The target is a DUF7768 domain-containing protein: MAIVYIASPYKALAVRESQRKAWAISIATQECLKIMRECEGFTPVSPILQFSYLDEEKHREIALKMGLELLKASDYIYMSTHEDAKYSQGMQEELALAKKLGIKELTLDLPL

The starting antibody Fv, numbered sequentially along each chain: VH: QVQLQESGPGLVKPSQTLSLTCSFSGFSLSIGLLAVGWIRQPSGKGLEWLAYINYRGDTYYNPSLKSRLTISKDTSKNQVSLKITSVTAADTAVYFCARHEQLYYDYWGQGTLVTVSS VL: DIQMTQSTSSLSASVGDRVTITCRASQRIDNALAWYQQKPGKAVKLLIYYGSRLRSGVPSRFSGSGSGTDYTLTISSLQQEDFATYFCQQGDDLPFTFGQGTKLEIK

Predicted starting complex, target first:
């Protein structure tokens, strides 16, 4: 079983602030379910889902540190295909860090 | 491959109930924050939002038609239905169903024409 | 209800022209604005969301700009396939409302 770190948008989402967390959780959940359905032998892990219990303001620094450890423990990184992902600086930072750590990018070539 | 398709009666007589069905694939209304809505367009006129129903079954209606509209879903069949009671010629339009994500409708059906005529 | 006004109902233009279409909301909508393309007998296409974000697969000649109440769709070099009707839509408050549309016709 390989571990896949699921990078997905949060701050970049085009939503009202009051809906941001709920949408981020929904998108991360859908990406994890997609990996489960399409990729045998992979276990998806999402930092958004894993750390949804933390207070964004009070726990920001520790959440970033814990997210880094989750990425370091992963065999692959998967970049969300959601429209807002291309506006996410955080996802690009996660990808760049994954490359420095030798963590491979998992991509899906979905049938047309 | 998100797809939506409308089906309807084509012709409805005044005072009757118009029933429309949206069949969709490539997503589910059982999880997430997604919704399916109905938008109509009378010939040569603009788009009018009618209603949507979300994954939880919460319904939202255009206040101008609320008393005549009922939206429902059948998640096991990937279908959303709209009923409009007491139709008149003013209800003649092309009816679209579309997927609501966040603040916008990202996938639309091709539309189905409904004519109200005696 | 938030009223969406497209001041121009019809535009004539030639292939290669730069075209702008404007949309005004009756109150601030904080970039909760989308632009759609409609052709007869075809599914409506979302082009621009959140005021200026280009949907994947939409040609880069399309762009959106604006803020607050005033928004603009621009086609930088008009192509034959761009002759269609264009609608703005606000997603800030229910009921969702659309501009009346701007029909872009070949000159």
């Amino acid at each position: 079983m390989a571990i896949v770190y699921i990078a997905s948008p949060y701050k970049a989402l085009a939503v009202r602030e009051s809906q941001r967390k709920a949408w981020a959780i929904s998108i991360a959940t859908q990406e994890c379910l997609k990996i489960m359905r399409e990729c045998e032998g992979f276990t998806p892990v999402s930092p958004i889902l894993q750390f949804s219990y933390l207070d964004e303001e009070k726990h920001r620094e520790i959440a970033l540190k814990m997210g880094l450890e989750l990425l370091k423990a992963s065999d692959y990184i998967y970049m969300s295909t959601h429209e807002d992902a291309k506006y996410s600086q955080g996802m690009q930072e996660e990808l760049a860090l994954a490359k420095k750590l030798g963590i491979k990018e998992l991509t899906l070539d979905l049938p047309l | 491959q998100v797809q939506l398709q409308e089906s309807g009666p084509g012709l409805v007589k005044p005072s009757q109930t118009l029933s429309l069905t949206c069949s969709f694939s490539g997503f589910s209304l059982s999880i997430g924050l997604l919704a399916v809505g109905w938008i109509r367009q009378p010939s040569g006129k603009g788009l009018e939002w009618l209603a949507y129903i979300n994954y939880r079954g919460d319904t939202y209606y255009n206040p101008s038609l609320k008393s005549r509209l009922t939206i429902s879903k059948d998640t096991s069949k990937n279908q959303v239905s709209l009923k409009i009671t007491s139709v008149t010629a003013a209800d003649t339009a092309v009816y679209f169903c579309a997927r609501h994500e966040q603040l916008y409708y990202d996938y639309w059906g091709q539309g189905t024409l409904v004519t109200v005529s005696s | 209800d938030i009223q969406m006004t497209q001041s121009t109902s019809s535009l004539s233009a030639s292939v290669g022209d730069r075209v702008t279409i404007t949309c005004r909301a009756s109150q601030r909508i904080d970039n909760a604005l989308a632009w759609y393309q409609q052709k007869p007998g075809k599914a409506v296409k979302l082009l621009i969301y959140y005021g200026s974000r280009l949907r994947s697969g939409v040609p880069s000649r399309f762009s959106g700009s604006g803020s607050g109440t005033d928004y603009t769709l621009t086609i930088s070099s008009l192509q034959q396939e761009d002759f269609a009707t264009y609608f703005c839509q606000q997603g800030d408050d229910l009921p969702f409302t659309f501009g009346q549309g701007t029909k872009l016709e070949i000159k």

All structures and binding effects described here are computed predictions, not measurements.

## Step 1

What does heavy-chain I31F + light-chain F96Y do?

Computed binding goes down, so the starting design stays. Heavy-chain I31 only grazes target L33, whereas F31 rests against target Q30 and L33. Light-chain position 96 makes no lasting contact either way. Heavy-chain Q102 loses its hydrogen bond to the target A14 backbone, which may outweigh the added packing.

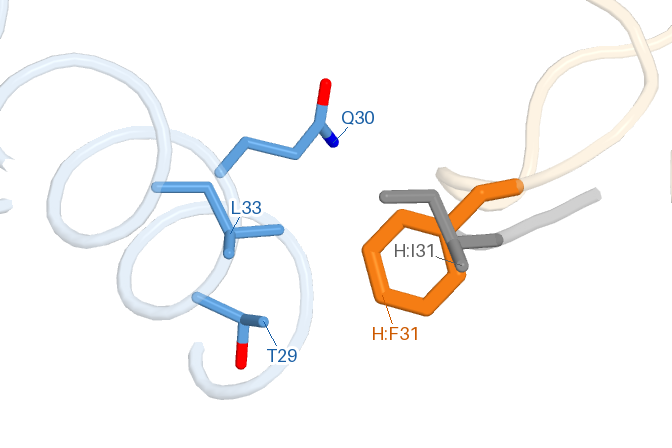
Heavy-chain I31F, with the old side chain gray, the new one orange, and target T29, Q30 and L33 blue. In every panel, a dashed line is a polar contact in that particular model; the discussion ignores those that don't recur across predictions.

## Step 2

How does heavy-chain G32L + light-chain L54D fare?

It is predicted to impair binding severely. Heavy-chain G32 brushes target S26, and the light-chain L54 backbone hydrogen-bonds to target K86 and Y87. The mutant cannot be placed reliably, so its contacts are unknown. Replacing a flexible glycine or adding a charge might distort these loops.

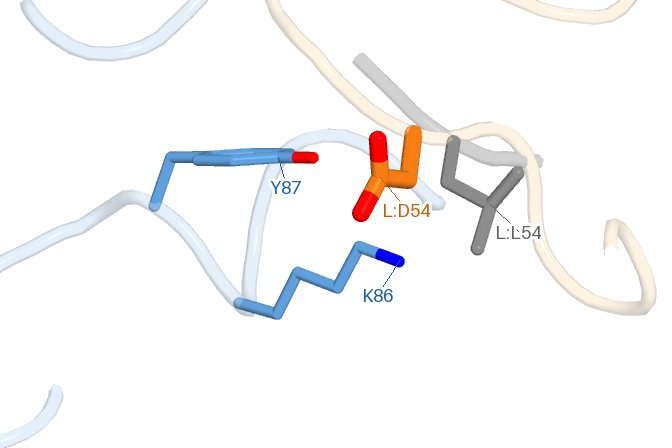
Light-chain L54D beside target K86 and Y87.

## Step 3

What follows from heavy-chain Y104P + light-chain S56D?

Computed binding falls. Heavy-chain Y104 scarcely reaches target A14, while light-chain S56 hydrogen-bonds to target E83. The new arrangement is uncertain, but aspartate could repel E83, and proline could strain the heavy-chain loop.

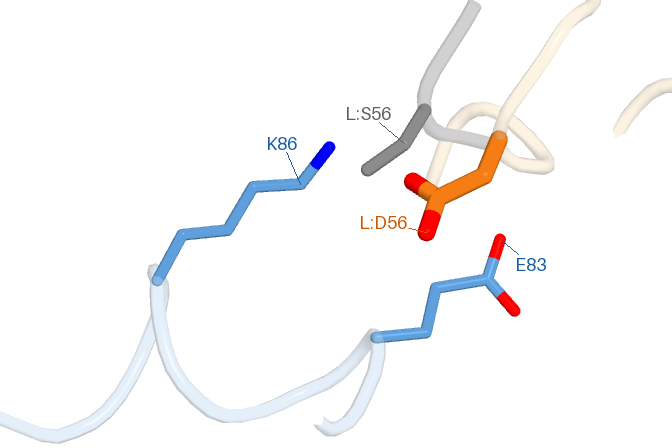
Light-chain S56D with target E83 and K86.

## Step 4

What happens with heavy-chain L33D + light-chain S56E?

Computed binding drops sharply. Heavy-chain L33 normally lies against target A22, W23 and S26. No dependable model of the mutant complex emerges, but a charge probably suits this largely nonpolar patch poorly, and light-chain E56 may repel target E83.

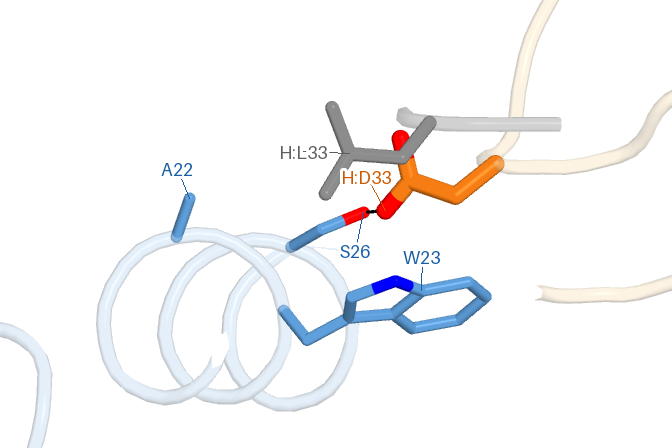
Heavy-chain L33D with target A22, W23 and S26.

## Step 5

What is the effect of heavy-chain L34M + light-chain G91W?

The pair is predicted to impair binding greatly. Heavy-chain L34 contacts target W23, and the light-chain G91 backbone hydrogen-bonds to target R16. Tryptophan may not fit where glycine sits, though the mutant's placement is too uncertain to tell.

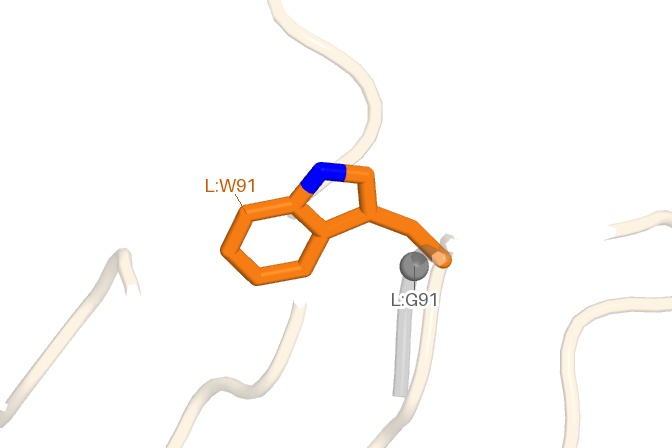
Light-chain G91W, with no target residue near enough to draw.

## Step 6

How does heavy-chain L33K + light-chain R55W compare?

Computed binding goes far down, and the starting design still stands. Light-chain R55 only skims target E83 and K86, and the new contacts cannot be established. With step 4, this suggests that the patch around target W23 disfavors either charge at heavy-chain position 33, although neither is tested alone.

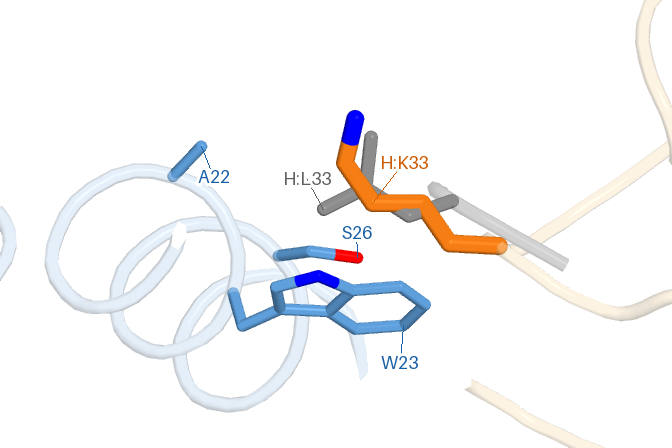
Heavy-chain L33K with target A22, W23 and S26.

## Step 7

What comes of heavy-chain Q102G + Y104R?

Computed binding goes up, making this the best design so far. Heavy-chain Q102 packs against target V15 and W23 and hydrogen-bonds to H82, D84 and the A14 backbone; glycine gives up nearly all of that. However, heavy-chain R104 takes over the A14 bond and forms a salt bridge with target D84, where tyrosine hardly engaged the target.

Heavy-chain L103 also gains packing against A14, while light-chain Y49 loses its bond to the target E83 backbone. Plausibly, glycine makes room for arginine to reach the acidic patch.

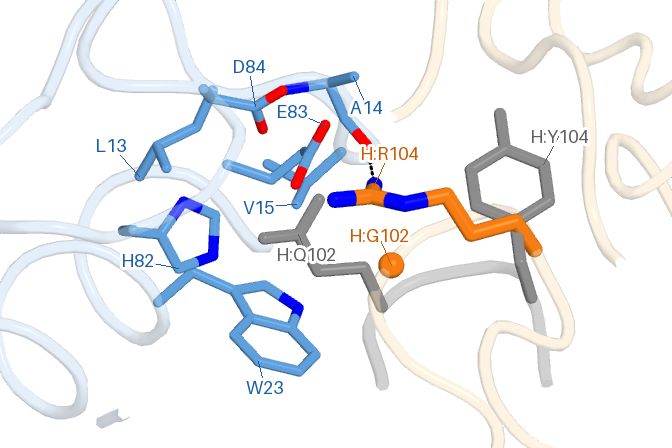
Heavy-chain Q102G + Y104R among target A14, V15, W23, H82 and D84.

## Step 8

On this new background, what does light-chain R53G + R55P do?

It is predicted to impair binding heavily. Light-chain R53 hydrogen-bonds to the target A12 backbone, pairs with D84 and leans on Y87, while light-chain R55 lies near target E83. The mutant has no trustworthy placement, but removing positive charges beside these acids is probably costly, and the loop may change shape.

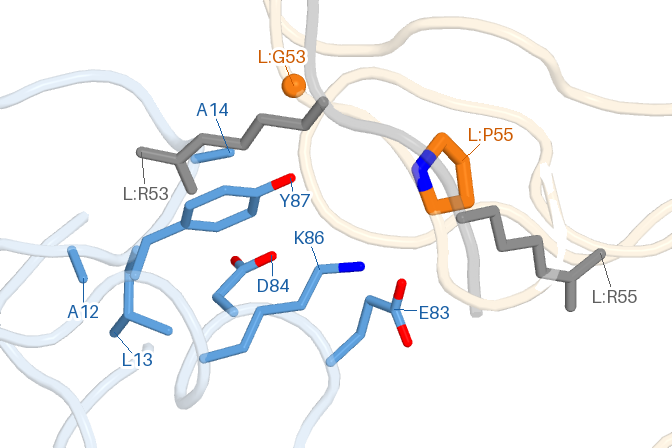
Light-chain R53G + R55P with target A12, E83, D84 and Y87.

## Step 9

Where does heavy-chain N54D + light-chain D92K lead?

It is predicted to improve binding, and both mutations carry forward. Heavy-chain position 54 has no stable target contact before or after. Light-chain D92 hydrogen-bonds through its backbone to target R16, which K92 merely brushes. The contacts do not explain this gain.

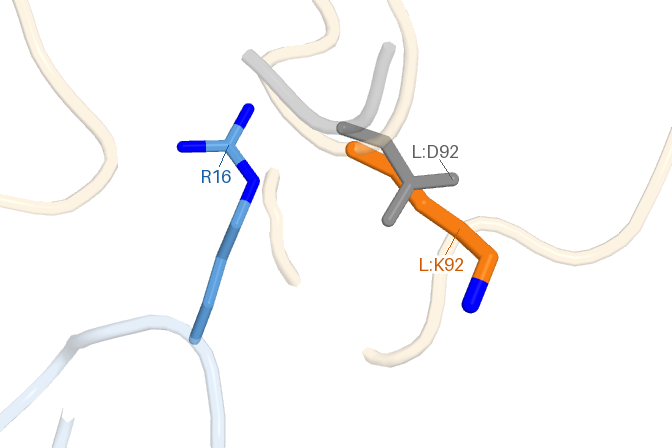
Light-chain D92K beside target R16.

## Step 10

What changes with heavy-chain E101Y + L103Y?

Computed binding rises, and this becomes the best design so far. Heavy-chain Y101 retains the glutamate's packing against target W23 and hydrogen bond to H82. Heavy-chain Y103 covers target A14, V15 and R16, as leucine did.

Meanwhile, heavy-chain R104 switches its salt bridge from target D84 to E83, and light-chain L54 and S56 lose hydrogen bonds to target K86. The rings may fit more snugly, or removing a negative charge near the target's acids may help.

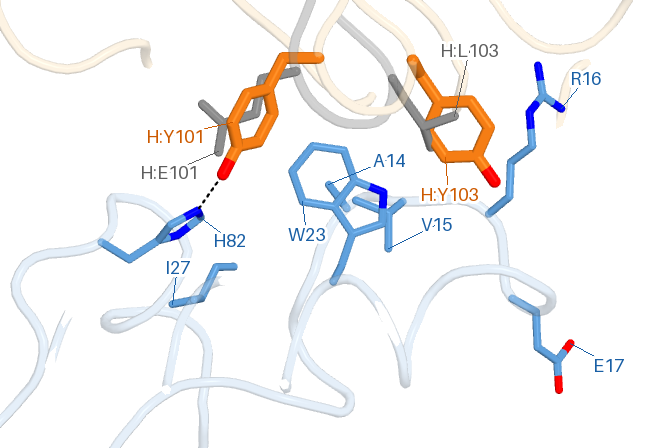
Heavy-chain E101Y + L103Y with target A14, V15, R16, W23 and H82.

## Step 11

How does the design respond to heavy-chain L33Y + light-chain R53N?

Computed binding falls steeply. Heavy-chain L33 by now nestles against target Q19, A22 and W23, where tyrosine may be too bulky. Asparagine is short and neutral, so it cannot reproduce the light-chain R53 salt bridge to target D84. Without a reliable mutant structure, both explanations remain tentative.

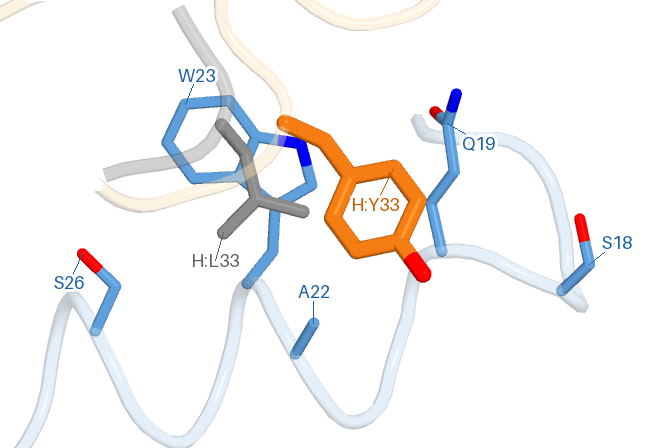
Heavy-chain L33Y with target Q19, A22 and W23.

## Step 12

What about heavy-chain L33W + light-chain G91Q?

These mutations are predicted to impair binding strongly. Heavy-chain W33 keeps target A22 and W23 but loses Q19, and light-chain Q91 preserves the backbone bond to target R16. Heavy-chain Y103 even gains a backbone hydrogen bond to target A14, and heavy-chain R104 a salt bridge to D84. The contacts hardly explain so large a loss; crowding is one possibility.

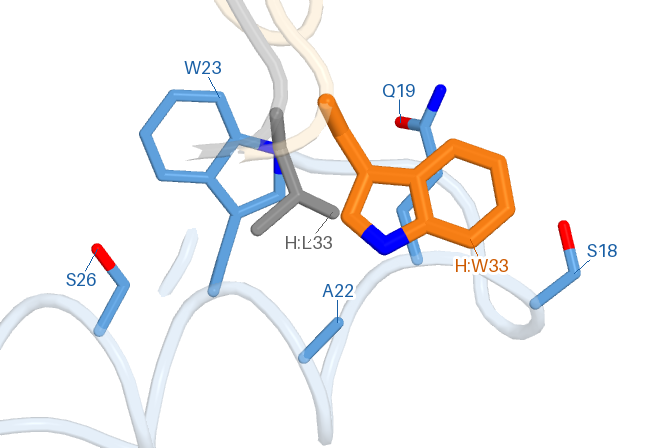
Heavy-chain L33W with target Q19, A22 and W23.

## Step 13

What results from heavy-chain L34E + Y103E?

Computed binding declines. Heavy-chain E34 remains marginal, grazing target Q30 as well as W23. Heavy-chain E103 forms a salt bridge with target R16 but gives up the tyrosine's packing against A14 and V15, and heavy-chain R104 loses its bridge to target E83. Covering the nonpolar surface seems more valuable than pairing with R16.

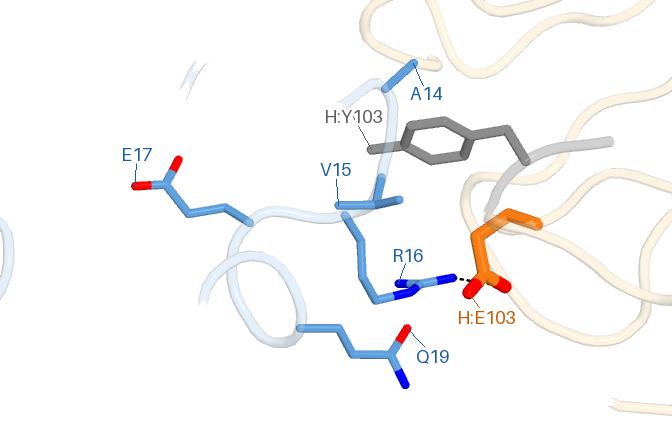
Heavy-chain Y103E with target A14, V15 and R16.

## Step 14

How does heavy-chain R104W + light-chain R53Y turn out?

Computed binding goes down markedly. The aromatic replacements keep the hydrogen bonds to the target backbone, at A14 and A12 respectively, and both pack against A14, but the salt bridges to E83 and D84 disappear. Heavy-chain Y101 also shifts its hydrogen bond from target H82 to D84. Extra packing apparently cannot replace positive charge here.

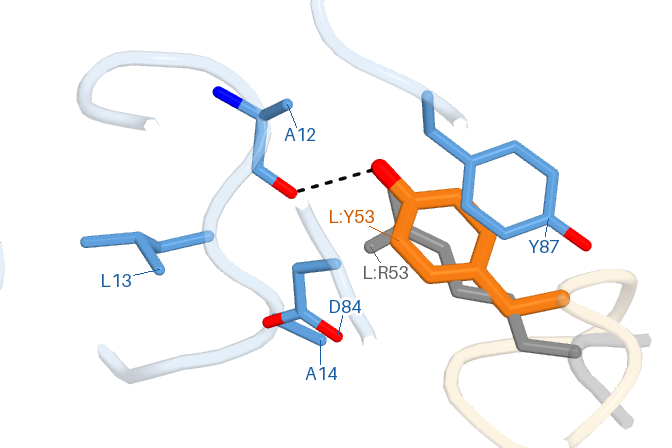
Light-chain R53Y with target A12, A14, D84 and Y87.

## Step 15

What does heavy-chain G102V + light-chain Y50V bring?

It is predicted to impair binding substantially. Heavy-chain V102 packs against target V15 and W23, which glycine only skims, and light-chain V50 still meets target A14. Yet heavy-chain L33 loses its packing against target Q19, as does light-chain Y49 against D84. Filling the space at position 102 or removing the ring at 50 may unsettle the fit.

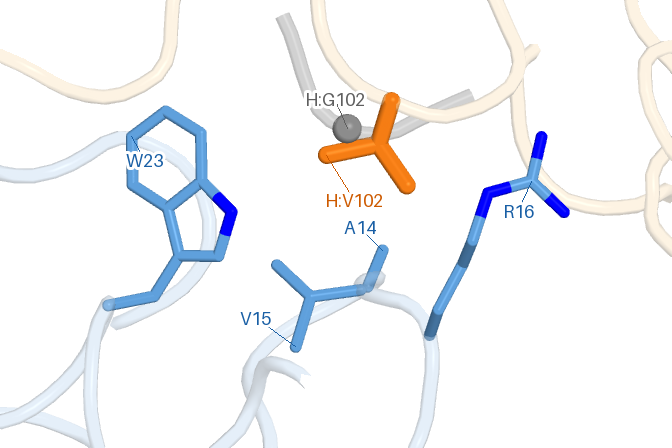
Heavy-chain G102V with target A14, V15, R16 and W23.

## Step 16

What is the outcome of heavy-chain Y101I + light-chain K92D?

Computed binding is much lower. Heavy-chain I101 still contacts target W23 but has no hydroxyl to bond with H82, and heavy-chain L33 slips from target Q19. Light-chain position 92 bonds to target R16 through its backbone with either residue. Losing the H82 bond is a plausible cause, although reversing a step 9 mutation may contribute.

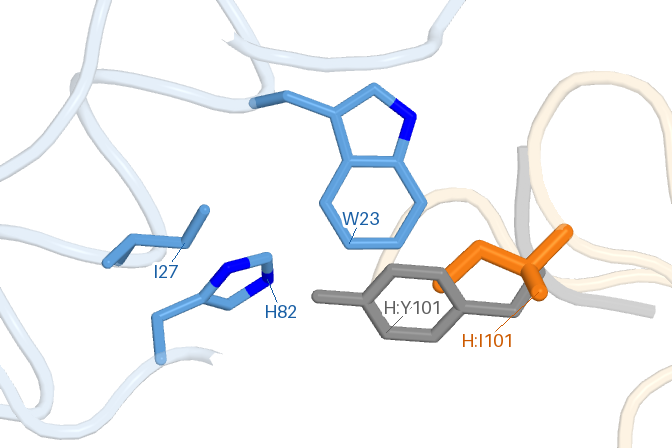
Heavy-chain Y101I with target W23, I27 and H82.

## Step 17

What difference does heavy-chain Y103L + light-chain K92Y make?

Computed binding is essentially unchanged, and the best design so far stays. Heavy-chain L103 covers target A14, V15 and R16 like tyrosine, and light-chain Y92 keeps the backbone bond to R16, though heavy-chain L33 loses target Q19. Unless opposing effects cancel, both positions tolerate some variety, hinting that heavy-chain E101Y matters more in step 10.

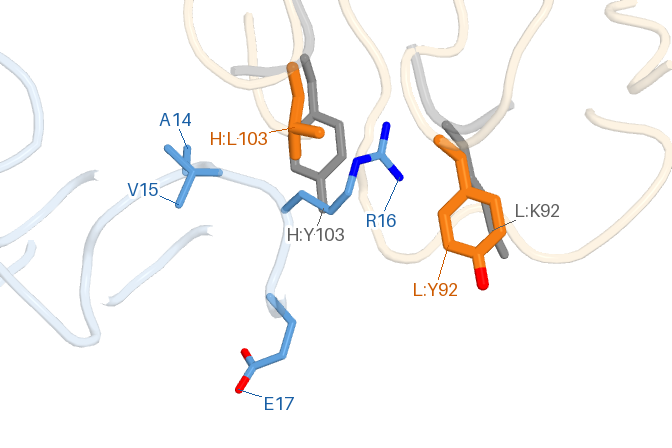
Heavy-chain Y103L + light-chain K92Y with target A14, V15, R16 and E17.

## What the target wants

The overall best design comes from step 10 and carries heavy-chain N54D + E101Y + Q102G + L103Y + Y104R and light-chain D92K. Its interface is modelled with confidence, and its computed binding is far above the start's.

Its sequence is: VH: QVQLQESGPGLVKPSQTLSLTCSFSGFSLSIGLLAVGWIRQPSGKGLEWLAYIDYRGDTYYNPSLKSRLTISKDTSKNQVSLKITSVTAADTAVYFCARHYGYRYDYWGQGTLVTVSS VL: DIQMTQSTSSLSASVGDRVTITCRASQRIDNALAWYQQKPGKAVKLLIYYGSRLRSGVPSRFSGSGSGTDYTLTISSLQQEDFATYFCQQGKDLPFTFGQGTKLEIK

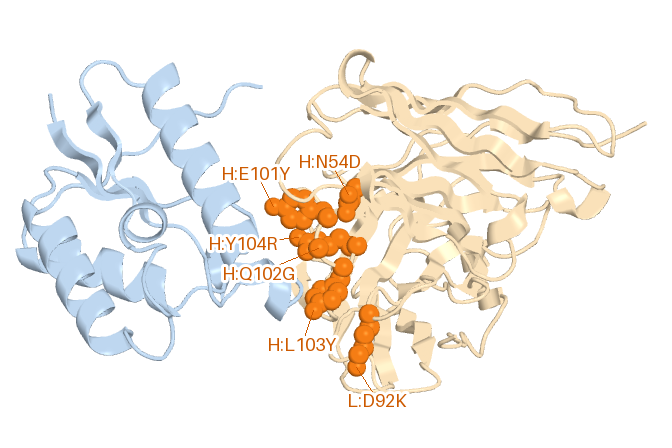
The final complex, with the target pale blue, the binder pale orange and side chains that differ from the start as orange spheres.

Because mutations come in pairs, preferences at single positions are inferences. The predictions favor arginines at heavy-chain 104 and light-chain 53, which pair with target E83 and D84 while bonding to the backbone at A14 and A12. Light-chain Y49 and Y50 pack against A14 alongside them, and light-chain R55 also pairs with E83.

Around target W23, they favor a medium-sized nonpolar leucine at heavy-chain 33 and a tyrosine at heavy-chain 101 that can also bond to target H82. Heavy-chain 103 can be leucine or tyrosine, covering target A14 through R16. Glycine is favored at heavy-chain 102, given R104, and at light-chain 91, which joins light-chain 92 in holding target R16 through the backbone.

The predictions argue against charged or bulky aromatic residues at heavy-chain 33, acids at heavy-chain 103 or light-chain 54 and 56, and replacing the arginines that face the target's acidic patch.